Scientist: The starting design is a 94-residue minibinder against a sigma factor-like helix-turn-helix DNA-binding protein from Brevibacillus.

The target is: MLIDLASAIKAARLTPRQREALRLYYVEDLTLEDVGARMGLASGRKRASRLVITGLNRIAAVFARWNYGEVTKAQQWADATKTEEESR

The binder starts as: MSSNKRLRDELLQVYEAVEKLAERKKNNKKISPEEIVKPLAKLGALGAILYLFGGEEPDFDVSDLEDLFSKINEALYKLFFGDDGYDEYLKFIA

Computed backbone of the complex, before any changes:
């Protein structure tokens, strides 16, 4: 993978709670209910879900921003190579 | 054996999404840049999670997922460039 993963994580600016929720969910394979219990969250599963989802989405947004132009260029190159894709 | 189950399951979902996009392209259906960027961004995020935790967590073993990452990258490459353009795809995701 040519993308610098360390730079992507830094740019995502994960909060400490997002980082811990991601660790519990993906490394320890806990359910969201158990993540909430382990972290002592008042709303339990709902808050754990928000932390995991927003943490993951922050990282994904970095990759989306960094690669959107390259995806567009790749499609233009592929379209030039395969002319039968002109039908829209 | 039960380690990394959630990551494995979510990577498999990305793989299935990419395969569905590849079928649409074979059938001459249009695929928007957003439809490609979404699974690519998800793959990057899952890879970043492995990077963030894989070297410092004693029981977190990433070796079983390397083949799955390779299959997903290959499927994305074939979606964009056909069989001969893998290096172009790697530049694309840099």
């Amino acid at each position: 993978m040519l993308i610098d993963l360390a730079s992507a994580i830094k740019a995502a600016r994960l909060t400490p709670r997002q980082r811990e929720a991601l660790r519990l969910y993906y490394v320890e394979d806990l359910t969201l209910e158990d993540v909430g219990a382990r972290m002592g969250l008042a709303s339990g599963r709902k808050r754990a879900s928000r932390l995991v989802i927003t943490g993951l989405n922050r990282i994904a947004a970095v990759f989306a921003r960094w690669n959107y132009g390259e995806v567009t260029k790749a499609q233009q190159w592929a379209d030039a190579t395969k002319t039968e894709e002109e039908s829209r | 054996m039960s380690s990394n189950k959630r990551l494995r399951d979510e990577l498999l979902q990305v793989y299935e999404a990419v395969e569905k996009l590849a079928e649409r392209k074979k059938n001459n259906k249009k695929i928007s840049p957003e439809e490609i960027v979404k699974p690519l961004a998800k793959l990057g995020a899952l890879g970043a999670i492995l990077y963030l935790f894989g070297g410092e967590e004693p029981d977190f073993d990433v070796s079983d997922l390397e083949d799955l990452f390779s299959k997903i990258n290959e499927a994305l490459y074939k979606l964009f460039f056909g069989d001969d353009g893998y290096d172009e795809y790697l530049k694309f995701i840099a």

How does it sit?

Colleague: Its second helix lies along a largely hydrophobic target surface, from Leu5 and Ile9 past Ile59 to Tyr68 and Val71. Its first helix meets the target's Tyr25, Tyr26 and Asp29, and its third reaches Ala74 and Trp77. All the structures and binding changes here are computed, not measured.

Scientist: Take A94Q, at the binder's last residue, which has no lasting target contact. Is it an improvement or a regression?

Colleague: Neither; it is predicted to perform on par. Gln94 also stays clear of the target, so the starting sequence remains the working design.

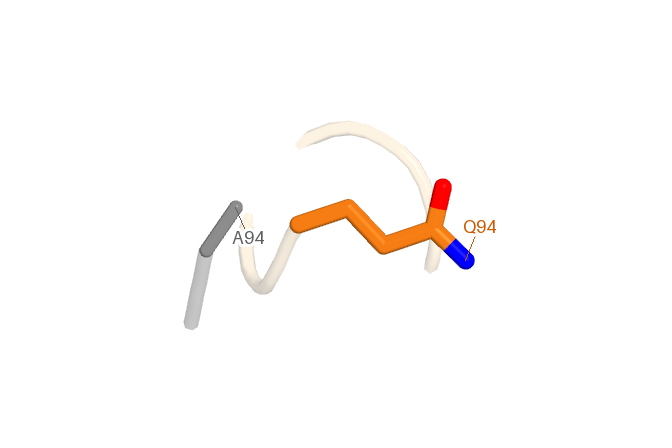
A94Q, with no target residue near enough to draw; close-ups show old side chains in gray, new ones in orange and target residues in blue. The close-ups each come from a single predicted structure, whose polar contacts are dashed; the text goes by what most predictions agree on, which may be fewer bonds.

Scientist: How does L7A/F80L compare? Leu7, in the first helix, rests against the target's Tyr26, and Phe80, in the third, against its Val71 and Ala74.

Colleague: It probably outperforms the start in the model, and becomes the working design. Both smaller side chains only graze the target, while the binder's Ile49 gains contact with target Leu22 and Ile59. Less bulk may let the second helix settle, though this mutant can't apportion credit.

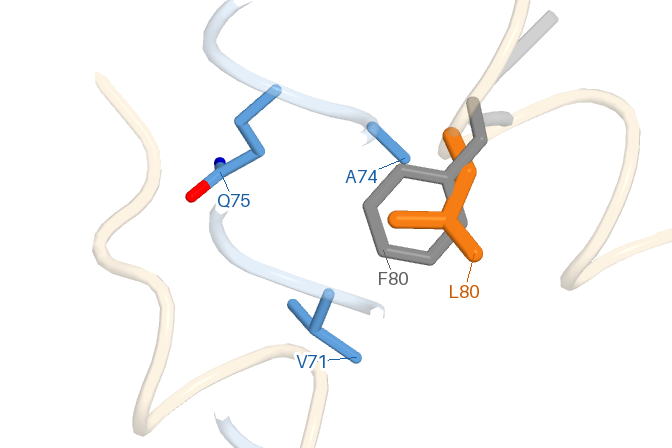
F80L beside the target's Val71, Ala74 and Gln75.

Scientist: Is R6N a gain or a loss? The binder's Arg6 lies against target Tyr25 and Tyr26, forms a salt bridge with Asp29 and hydrogen-bonds to the nearby backbone.

Colleague: Seemingly a gain in predicted binding, so it is kept. Asn6 hydrogen-bonds to the target's Asp29 and the backbone of Tyr25 and Leu30. A short polar side chain can apparently serve here without a charge.

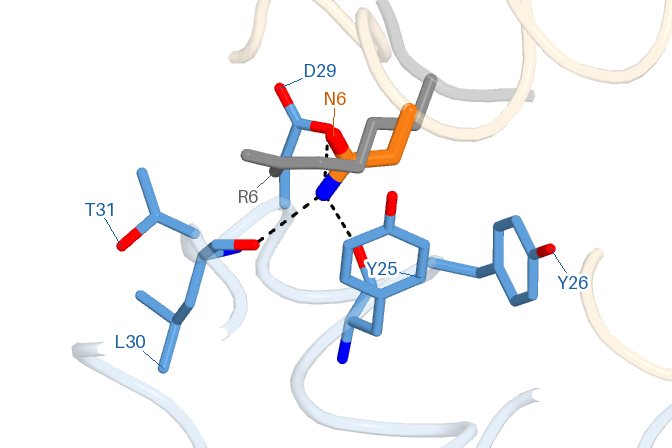
R6N with target Tyr25, Tyr26, Asp29 and Leu30.

Scientist: And N4Q/G54P? Asn4, in the opening loop, hydrogen-bonds through its backbone to target Asp29. Gly54, late in the second helix, brushes target Val27.

Colleague: It is predicted to perform on par, and isn't kept. Gln4 bonds to the backbone of target Val27, and Pro54 nestles against that valine. Salt bridges to the target's Arg19 and Arg23 disappear, perhaps cancelling any benefit.

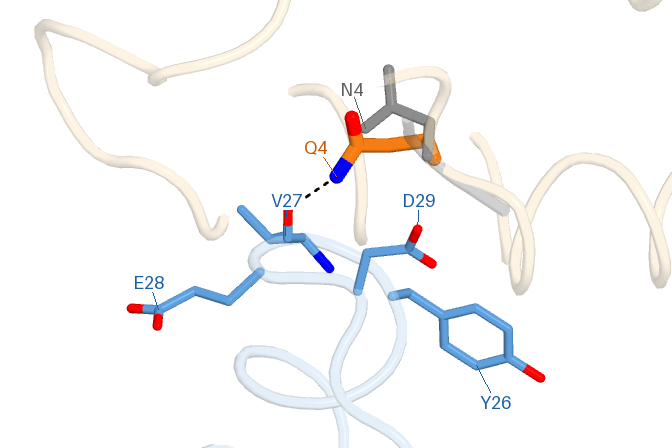
N4Q near the target's Val27 and Asp29.

Scientist: How does V37L/A45L fare? Both are in the second helix, Val37 against the target's Ala64, Tyr68 and Val71, and Ala45 against its Ile59 and Ala60.

Colleague: It probably underperforms the working design, by a large computed margin. The leucines reach more target residues, including Phe63 and Ile9, but hydrogen bonds to target Tyr26 and Tyr68 are lost. I suspect one or both wedge a snug interface apart.

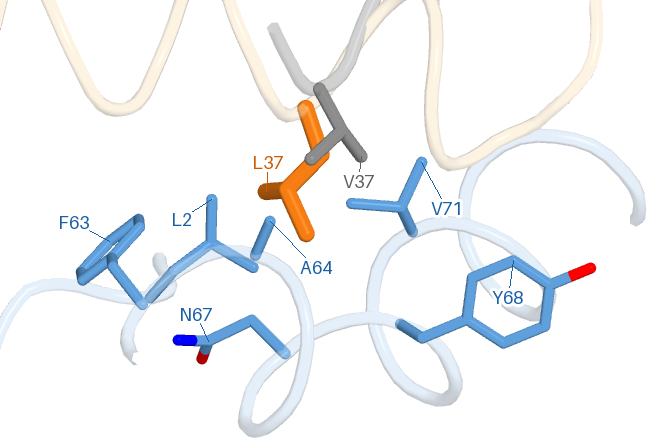
V37L among target Phe63, Ala64, Asn67, Tyr68 and Val71.

Scientist: Is N6R/G55K a gain or a loss? Asn6 has those hydrogen bonds around target Asp29, while Gly55, near the second helix's end, has no regular contact.

Colleague: Seemingly a gain, as modelled, and both mutations carry forward. Arg6 recovers its salt bridge, and Lys55 stays off the target. Since this is just the L7A/F80L design plus G55K, the lysine appears responsible. Contacts don't explain why, though replacing glycine could steady the helix.

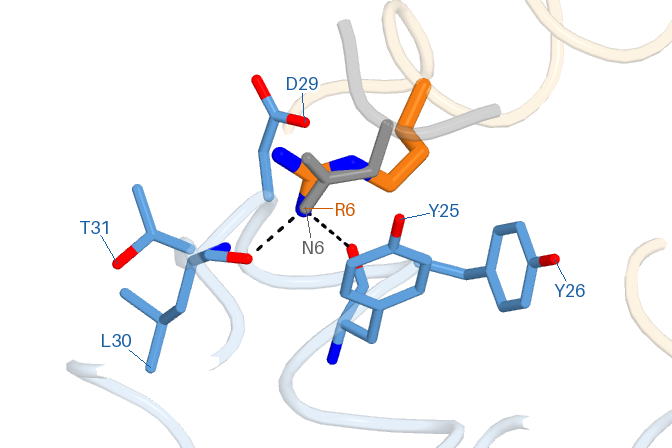
N6R with target Tyr25, Tyr26, Asp29 and Leu30.

Scientist: What about R6K/G47A? Arg6 grips the target's Asp29 and the backbone of Tyr25 and Leu30. Gly47, in the second helix, skims its Leu5.

Colleague: A predicted regression. Lys6 keeps the salt bridge but loses the bond to Tyr25, and Ala47 still only skims Leu5. The binder's Tyr51 leaves target Leu5 and Ala6, so the added methyl may nudge the helix, but either mutation could be responsible.

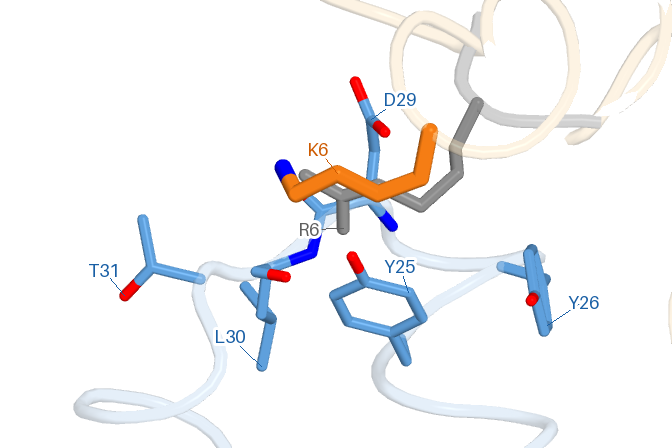
R6K beside target Tyr25, Tyr26, Asp29 and Leu30.

Scientist: How does K5R compare? The binder's Lys5, at the start of the first helix, has just a glancing contact with target Asp29.

Colleague: It probably matches the working design in predicted binding, and isn't adopted. Arg5 forms a salt bridge with Asp29, which may add little because the binder's Arg6 already pairs with that charge.

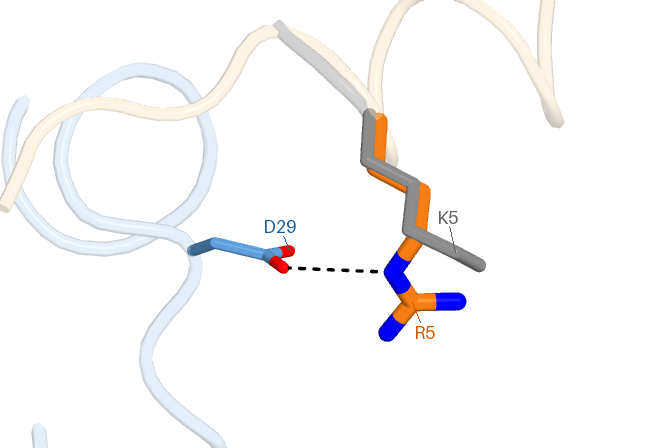
K5R and the target's Asp29.

Scientist: Which way does L12R/I49V go? Leu12, in the first helix, makes no consistent target contact. Ile49, in the second, touches target Tyr26 and Ile59.

Colleague: Seemingly a loss, by the prediction. Arg12 makes no contact either, and Val49 keeps Tyr26 but no longer reaches Ile59. The shorter side chain may leave a gap, although a charge at position 12 could also disturb the binder's fold.

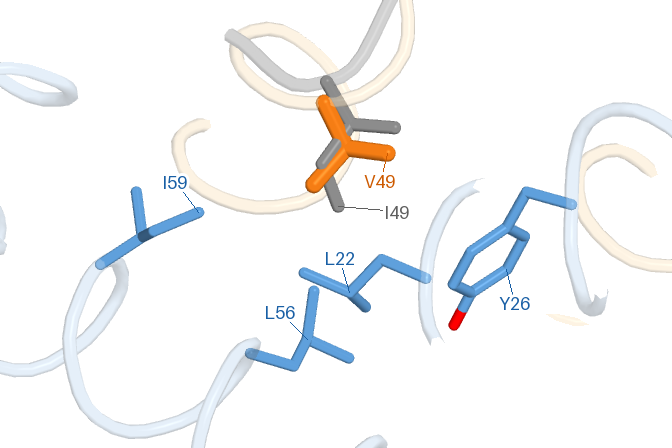
I49V among target Leu22, Tyr26, Leu56 and Ile59.

Scientist: In the working design, Asn4 now lacks any lasting target contact. Is N4A an improvement or a regression?

Colleague: A predicted regression. Ala4 grazes the target's Tyr26 and Asp29, and the binder's Arg6 loses its salt bridge. A polar residue here may help set up the first helix, which would fit glutamine being tolerated earlier.

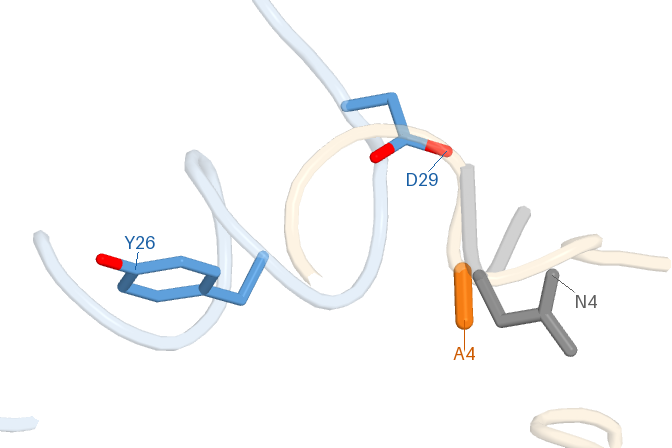
N4A near target Tyr26 and Asp29.

Scientist: Consider S3Y/E10F. Ser3, in the opening loop, makes a backbone hydrogen bond with target Val27 and touches Asp29. Glu10, in the first helix, hydrogen-bonds to target Tyr26.

Colleague: It probably underperforms the working design in the model. Tyr3 only brushes Asp29, Phe10 meets target Leu56 instead of Tyr26, and the Arg6 salt bridge goes too. The rings seem poor substitutes for those hydrogen bonds, though their effects can't be separated.

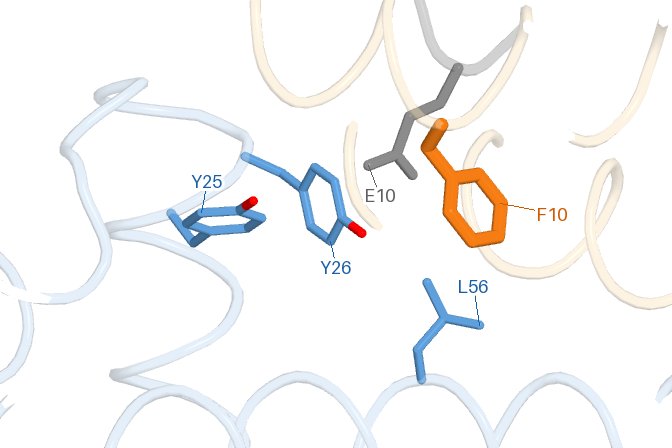
E10F with the target's Tyr25, Tyr26 and Leu56.

Scientist: Is K42R/I49V a gain or a loss? In the second helix, Lys42 leans on target Leu56, and Ile49 spans target Tyr26 and Ile59.

Colleague: Seemingly a loss of predicted binding. Arg42 leaves Leu56 and just grazes target Ala60, while Val49 touches target Leu22 and Tyr26 but again misses Ile59. Both valine mutants falling behind suggests isoleucine's reach matters, although each carries another mutation.

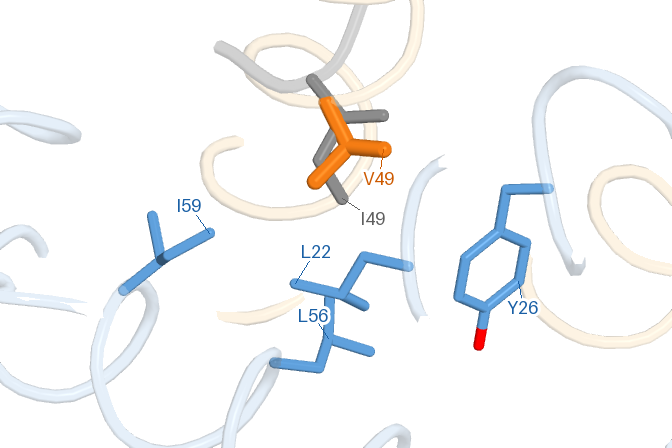
I49V beside target Leu22, Tyr26, Leu56 and Ile59.

Scientist: How about F53Q/F81I? Phe53, in the second helix, sits among the target's Arg19, Leu22, Arg23 and Val27. Phe81, in the third, lies against its Ala74 and Trp77.

Colleague: A large predicted regression. Gln53 bonds to the backbone of Arg19 and touches Arg23, but gives up Leu22 and Val27. Ile81 loses contact altogether. Broad aromatic rings likely cover these patches better, though I can't say which matters more.

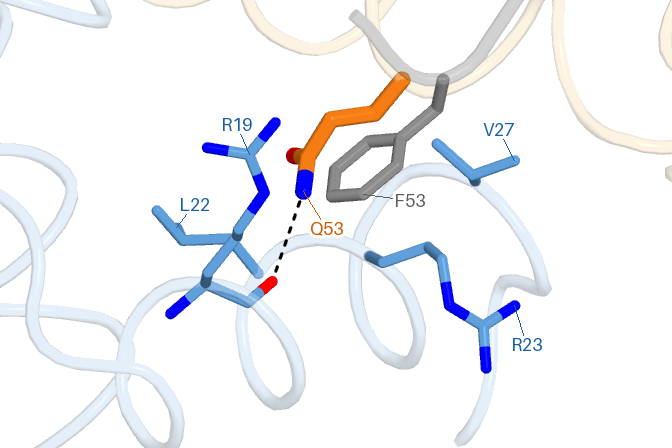
F53Q among target Arg19, Leu22, Arg23 and Val27.

Scientist: How does the reversion A7L compare? The binder's Ala7 hardly reaches target Tyr26.

Colleague: It probably underperforms in the model. Leu7 presses against Tyr26 again, but the binder's Ile49 loses target Ile59. This isolates position 7 and supports the idea that a small residue there lets the second helix seat better.

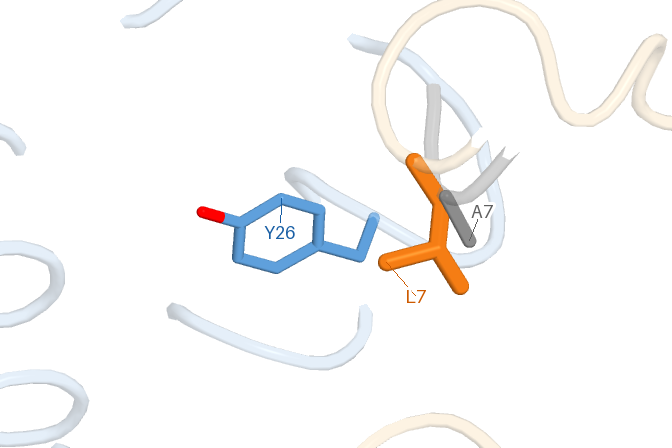
A7L next to the target's Tyr26.

Scientist: Is P33A a gain or a loss? Pro33 opens the second helix, against target Tyr68, Thr72 and Gln75.

Colleague: Seemingly a loss, as computed. Ala33 keeps Tyr68 and makes a backbone hydrogen bond to Gln75, but loses Thr72, and the binder's Glu34 no longer hydrogen-bonds to Tyr68. Proline's rigid ring probably both fills this spot and positions its neighbor.

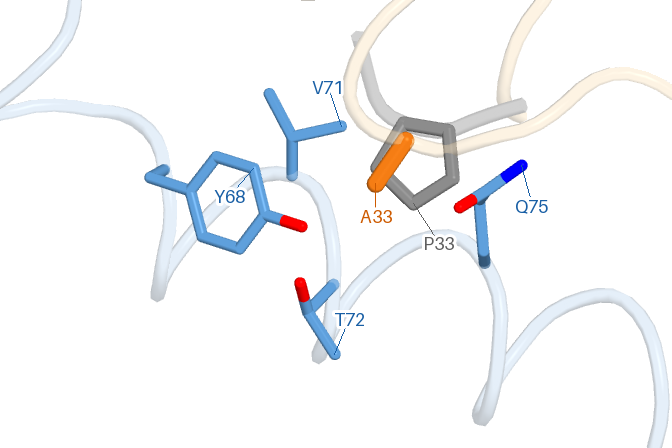
P33A with target Tyr68, Val71, Thr72 and Gln75.

Scientist: And K5R/R6K? Lys5 brushes target Asp29, while Arg6 has the salt bridge and the nearby backbone bonds. Improvement or regression?

Colleague: Neither; it is predicted to perform on par, and isn't kept. Both new residues pair with Asp29, and Lys6 bonds to the target backbone at Tyr25, Asp29 and Leu30. Lysine thus looks acceptable here, which casts suspicion on G47A in the earlier pairing.

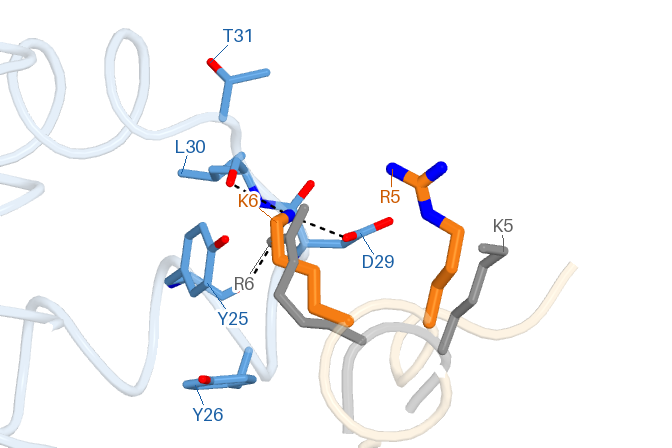
K5R/R6K with target Tyr25, Tyr26, Asp29 and Leu30.

Scientist: Which design comes out best overall?

Colleague: The one carrying L7A/G55K/F80L, with Arg6 restored. It is predicted to bind far better than the start, with a confidently modelled interface.

Its sequence is: MSSNKRARDELLQVYEAVEKLAERKKNNKKISPEEIVKPLAKLGALGAILYLFGKEEPDFDVSDLEDLFSKINEALYKLLFGDDGYDEYLKFIA

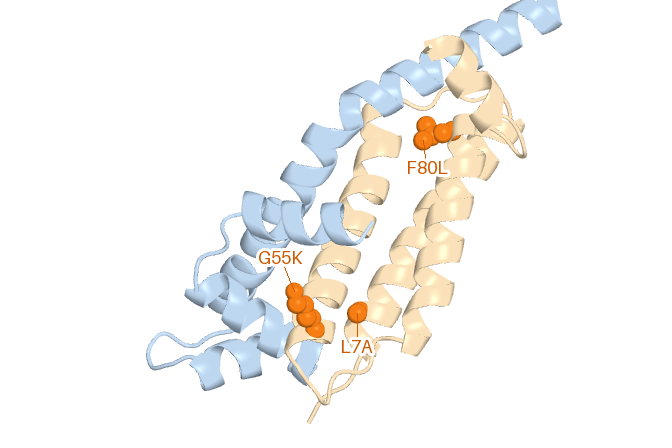
The final complex, with the target pale blue, the binder pale orange and side chains that differ from the start as orange spheres.

Scientist: So what does this target want from a binder?

Colleague: The predictions favor a closely seated second helix. On the binder, that means Pro33 against target Tyr68, compact Val37 and Ala45 along the hydrophobic face, and Ile49 reaching target Tyr26 and Ile59. They also favor aromatic Phe53 by target Leu22 and Val27, and Phe81 by target Trp77. Apart from Pro33, these preferences come from paired mutations.

Around the target's Tyr26 and Asp29, they favor polar binder residues: Ser3, Asn4, Glu10 and a hydrogen-bond donor at position 6, where asparagine, arginine and lysine can all serve. Position 7 does better small, and position 55 as lysine than as glycine.

They disfavor crowding the second helix's contact face, giving up both phenylalanines, and trading the polar residues near the N-terminus for aromatic rings. Extra contacts alone don't ensure stronger predicted binding.